The target is the bacterial protein HicA.

Target sequence: MNNKHRKALATVFTDPVSGTVEWTAIEKLLIAADAEVVEGNGSRVRFVKDDEVETFHRPHPAKEAKRYQVRAARAFLERIGVRP

Starting minibinder: QKKYIVVDASGEWSSKAQRAEAVIFKSKKDAKAFVKFLKKKYPKLPVVLLEKPGYYEVRISVKALKKLSKKALNKFEDDVYSYAEKVHEAEDRQ

Every structure and every effect on binding described here is a computer prediction, and none has been measured.

Step 1 makes two swaps in the binder's third helix, E89Y and D92E. Glu89 has no stable contact with HicA, while Asp92 rests against target Arg67, hydrogen-bonds to the backbone of Tyr68 and forms a salt bridge with Arg71. The variant scores below the start, which remains the working design. It has no reliable predicted placement, so contacts cannot show which swap is responsible.

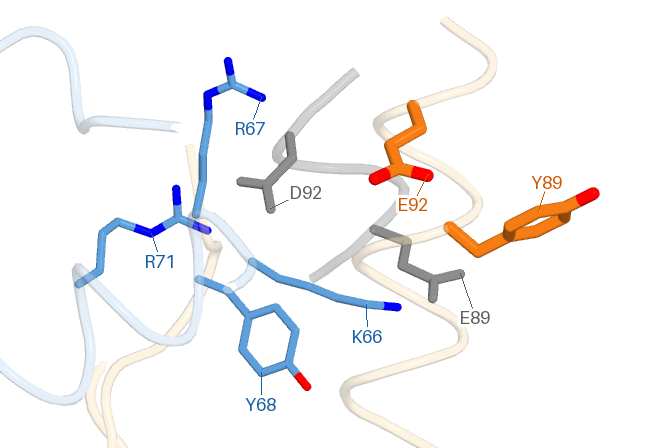
D92E and E89Y, overlaid on the earlier pose near target Lys66, Arg67, Tyr68 and Arg71, with old side chains gray, new ones orange and target residues blue. Here and below, any dashes link polar atoms that lie close in one sampled model; the text goes by what most predictions agree on, which may be fewer bonds.

Step 2 pairs D92E with Y55F in the fourth strand, where the binder's Tyr55 lies against target Ala75. This also scores below the working design and is dropped. Its placement is again uncertain. The shared Glu92 may be too long to reproduce the aspartate's contacts, but neither step tests it alone.

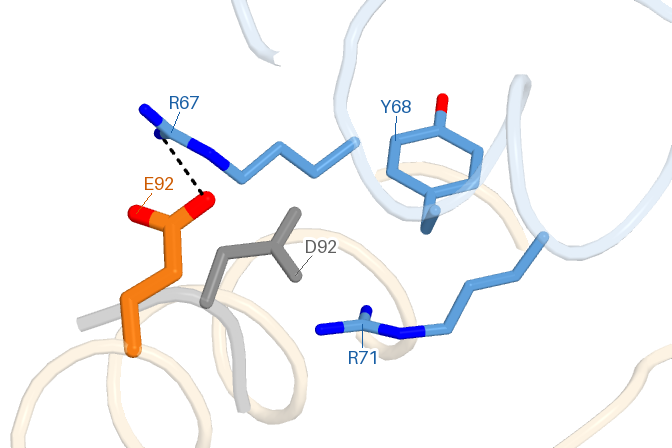
D92E beside target Arg67, Tyr68 and Arg71.

Step 3 combines A22S, P53Q, H88R and D92W. In the binder's second strand, Ala22 grazes target Val53, Glu54 and Arg79, and the binder's loop residue Pro53 has no lasting contact. In its third helix, His88 leans on target Tyr68, a turn away from Asp92. The combination scores above the working design, and all four swaps are carried forward.

Trp92 now spreads across target Val17, Arg67, Tyr68 and Arg71. Ser22 makes a backbone hydrogen bond with target Val53, Arg88 stays against target Tyr68, and Gln53 brushes target Arg71. That arginine loses the binder's Lys26 and Glu91 as neighbors and gains Tyr55. A broad indole ring suits a surface of aromatic and arginine side chains, so Trp92 is a plausible contributor, though its share cannot be separated.

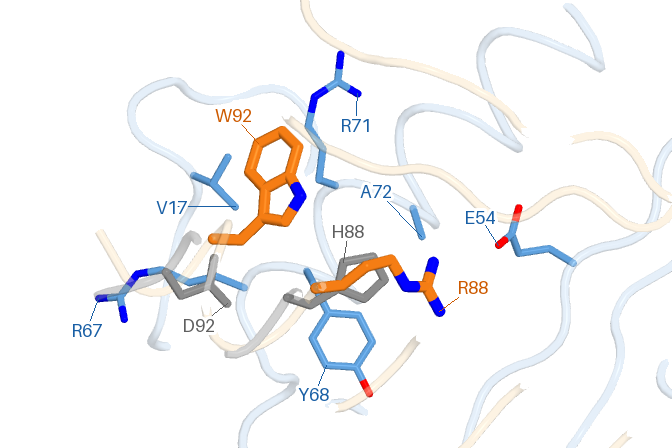
D92W and H88R among target Val17, Glu54, Arg67, Tyr68 and Arg71.

Step 4 is E85Q alone. Glu85, in the binder's third helix, hydrogen-bonds to target His57 and sits against Tyr68. The swap scores far below the working design and is discarded. No dependable complex emerges. Since glutamine has nearly the same shape, the likely loss is the negative charge or the carboxylate's strength as a hydrogen-bond acceptor.

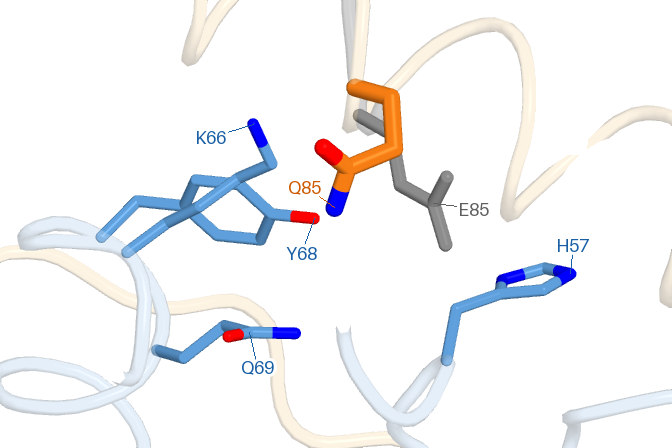
E85Q, overlaid on the earlier pose near target His57, Lys66, Tyr68 and Gln69.

Step 5 brings A20G, S22A, R88Q and W92D. The backbones of binder Ala20 and Ser22 bond to target Val53, and Ala20 also to target Asp51. Binder Arg88 and Trp92 cover the patch around target Tyr68. The set scores far below the working design and is not kept. With no trustworthy arrangement to inspect, removal of the indole and a floppier strand at Gly20 are both reasonable suspects.

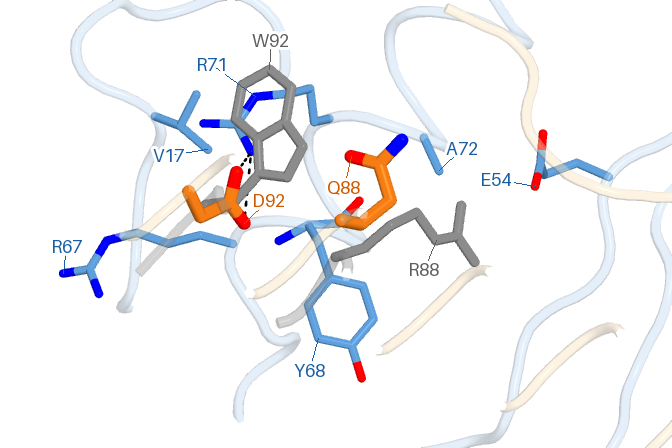
W92D and R88Q near target Val17, Glu54, Arg67, Tyr68 and Arg71.

Step 6, Y55R, replaces the binder ring that lies on target Arg71 and Ala75. It scores far below the working design, so Tyr55 stays. The variant cannot be placed with confidence. A positive charge near target Arg71 and Arg79 would probably be repelled, and the ring's packing would be lost too.

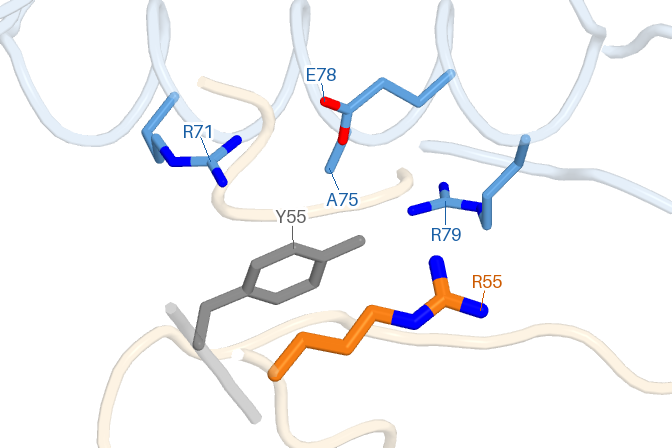
Y55R, overlaid on the earlier pose near target Arg71, Ala75, Glu78 and Arg79.

Step 7 uses E85M to change the binder glutamate that meets target His57 and Tyr68. Methionine scores far below the working design and is set aside. There is no credible predicted complex. Together with glutamine, this suggests that a side chain of similar length is insufficient and that the carboxylate itself matters.

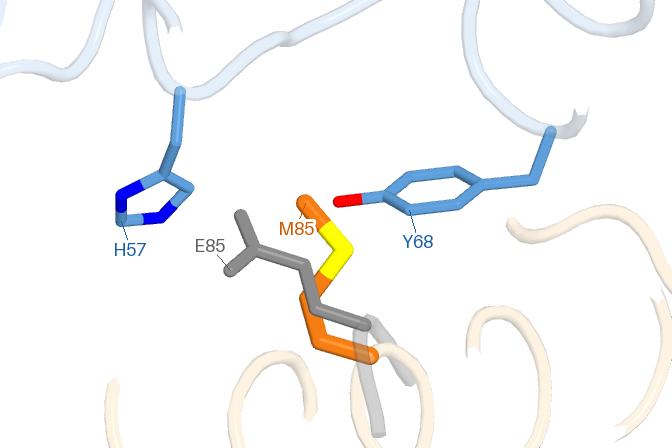
E85M beside target His57 and Tyr68.

Step 8 introduces E57D, R59N, Y81H and E85S. In the binder's fourth strand, Glu57 forms a salt bridge with target Arg79 and Arg59 with target Glu52, each also lying near the other's like-charged partner. Binder Tyr81 rests on target Arg44 and Thr55, and Glu85 bonds to target His57. The result scores far below the working design, which is retained. Its contacts are too uncertain to read. Losing Glu85 could be enough, given the single swaps there, so little can be concluded about the other three.

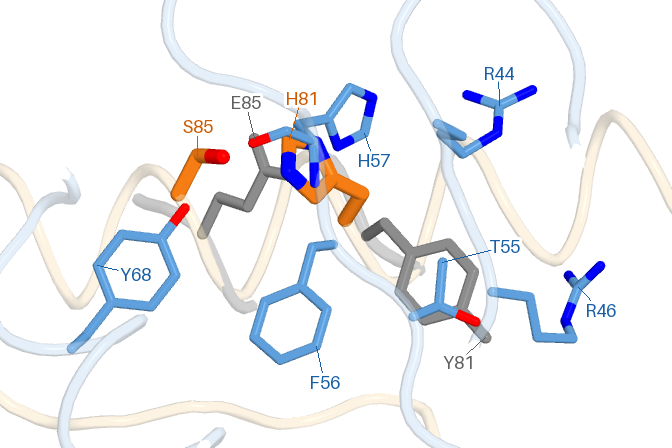
Y81H and E85S, overlaid on the earlier pose near target Arg44, Arg46, Thr55, His57 and Tyr68.

Step 9 makes V62M in the binder's second helix and F76Y in its third. Val62 only just reaches target Val53, and Phe76 has no regular contact with HicA. The pair scores far above the working design and takes its place.

Met62 now packs against target Val53, while Tyr76 still has no steady partner on the target. Binder Arg59 gains a hydrogen bond to the backbone of target Asp51, and Glu57 settles against target Arg79, although Glu21 loses its bond to the backbone of target Thr55. The longer, flexible methionine plausibly fills a hydrophobic gap, but Tyr76 could also help through the binder's own fold.

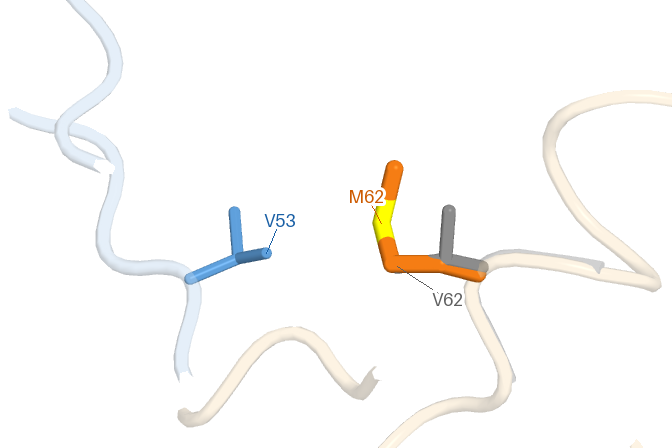
V62M beside target Val53.

Step 10 is R59K. The binder's Arg59 pairs with target Glu52, bonds to the Asp51 backbone and lies close to Arg79. Lysine scores about level with the working design, and arginine is kept. Lys59 preserves the salt bridge and the like-charged neighbor but loses the backbone bond, which suggests that this bond adds little.

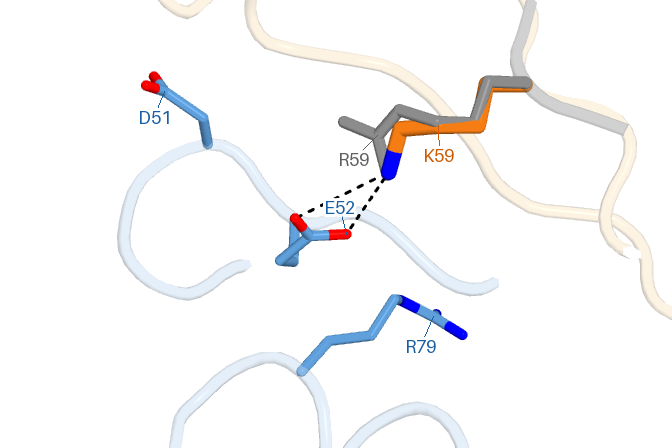
R59K near target Asp51, Glu52 and Arg79.

Step 11, Y81L, changes the third-helix tyrosine lying over target Arg44 and Thr55. Leucine scores above the working design and is carried forward. Leu81 packs only on target Thr55, but target Arg44 gains a hydrogen bond from binder Ser82 and a salt bridge with Glu85. Binder Glu77 also reaches the backbone of target Asn41. Removing the bulky ring seems to free the arginine to meet polar partners while preserving cover for the threonine.

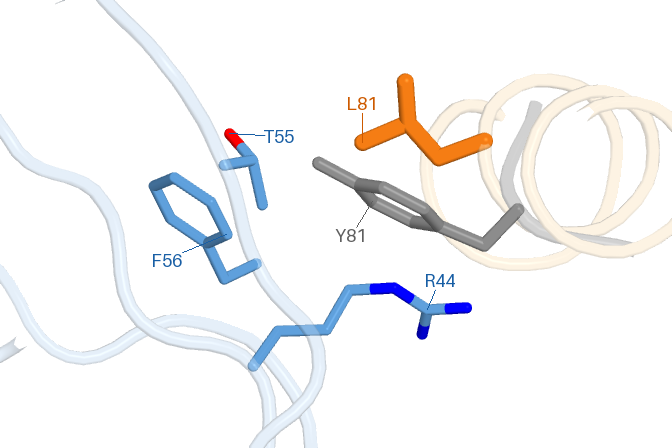
Y81L beside target Arg44, Thr55 and Phe56.

Step 12 joins Q18E to A20S. Gln18, in a binder loop, skims target Asp51, and Ala20 pairs through its backbone with target Asp51 and Val53. The variant scores below the working design and is dropped. Both positions keep their contacts, so these offer no clear explanation. Glu18 may be unwelcome near an aspartate, or serine may suit position 20 less well.

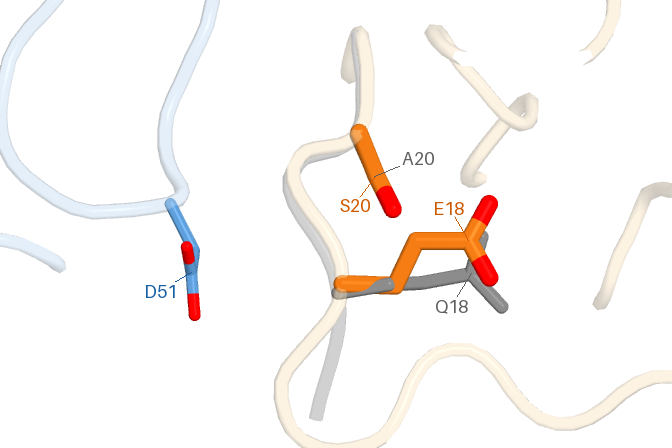
A20S and Q18E near target Asp51.

Step 13 takes A20S with K28E, which alters a lysine in the binder's first helix that has no consistent target contact. This pair scores below the working design as well, and neither swap is kept. Ser20 retains the backbone bonds and Glu28 finds no partner on HicA, but binder Asn74 and Glu77 lose their contacts with target Asn41. Serine is common to this step and the previous one, which casts suspicion on it without isolating it.

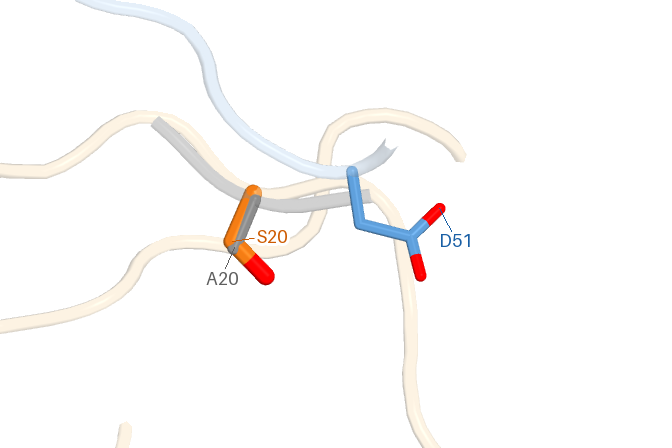
A20S near target Asp51.

Step 14 is D78N, at a third-helix aspartate that hydrogen-bonds to target Asn41 and forms a salt bridge with Arg44. The two versions score about the same, and Asp78 stays. Asn78 hydrogen-bonds to both target residues, so a neutral polar group appears adequate here, unlike at binder position 85.

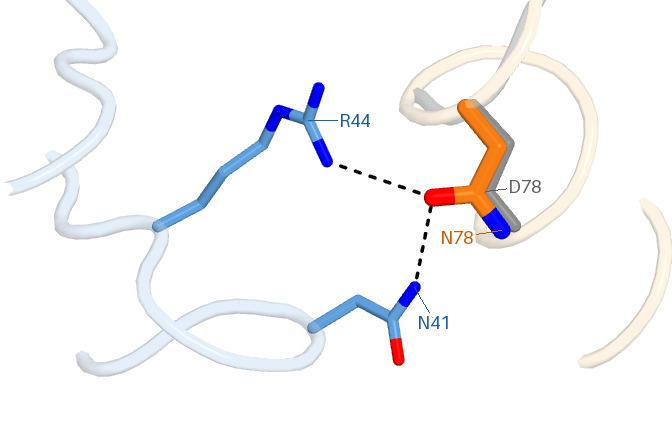
D78N beside target Asn41 and Arg44.

Step 15 applies R19K, E57K, W92Y and R93Q. The binder's loop residue Arg19 lies along target Val48, Asp51 and Val53 and bonds to the Asp50 backbone. Glu57 pairs with target Arg79, Trp92 covers target Arg67, Tyr68 and Arg71, and the backbone of binder Arg93 bonds to target Arg67. Together the swaps score far below the working design and are discarded. The prediction finds no convincing placement. Reversing the charge opposite Arg79 is one likely cost, and smaller side chains at 19 and 92 may add to it.

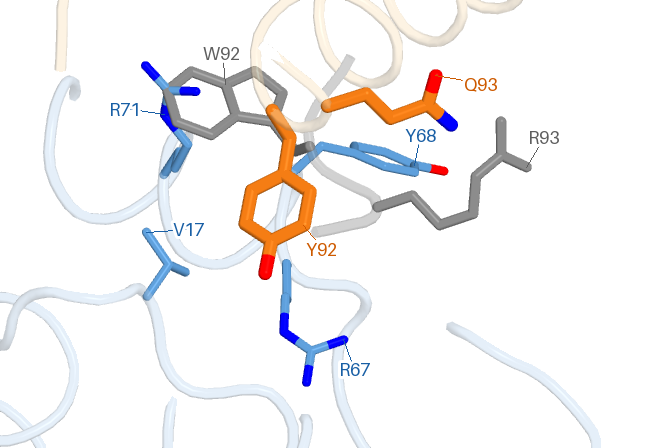
W92Y and R93Q near target Val17, Arg67, Tyr68 and Arg71.

Step 16 consists of A17S, A20S, K52Q and E57A. Binder Ala17, in a loop, lightly touches target Asp51, as third-strand Lys52 does target Arg79. Binder Ala20 supplies backbone pairing, and Glu57 the salt bridge to Arg79. This variant scores far below the working design and is not adopted. Its position on HicA is unresolved. Loss of the salt bridge is a plausible cause, but Glu57 is never changed alone, and Ser20 is present again.

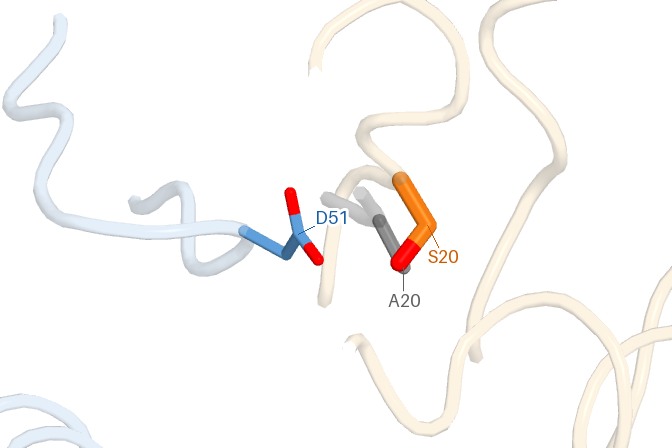
A20S beside target Asp51.

The best design overall comes from step 11 and scores far above the start in predicted binding. It carries A22S, P53Q, V62M, F76Y, Y81L, H88R and D92W.

Final sequence: QKKYIVVDASGEWSSKAQRAESVIFKSKKDAKAFVKFLKKKYPKLPVVLLEKQGYYEVRISMKALKKLSKKALNKYEDDVLSYAEKVREAEWRQ

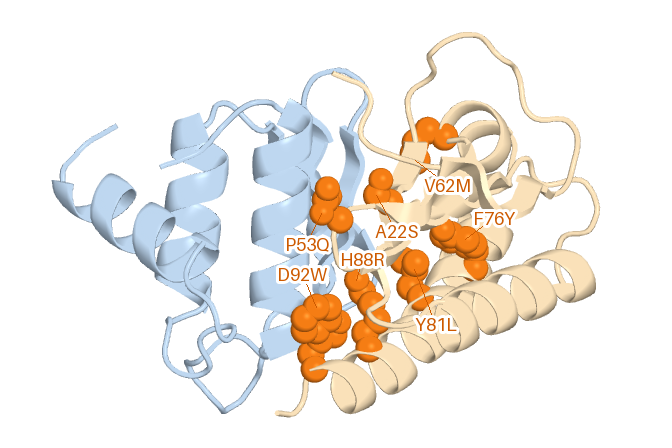
The whole final complex, with HicA pale blue, the binder pale orange and side chains that differ from the start as orange spheres.

The predictions favor a binder that pairs its backbone at positions 20 and 22 with target Asp51 and Val53, and surrounds that valine with long side chains such as Arg19 and Met62. Against the target helix bearing Arg71 and Ala75, the favored design places the hydrophobic Ile24 and the ring of Tyr55, with a large aromatic at 92 over target Arg67, Tyr68 and Arg71. Support for Met62 and Trp92 comes from combined swaps.

The clearest predicted need among the charges is glutamate at binder position 85, facing target His57 and Arg44, and leucine is preferred to tyrosine at nearby 81. The modelled interface also sets binder Glu21 and Glu77 against target Arg46, and Glu57 against target Arg79. Binder position 59 accepts arginine or lysine, and 78 accepts aspartate or asparagine. The predictions argue against a neutral residue at 85 and arginine at 55 and, less certainly, against replacing Ala20, Glu57 or Trp92.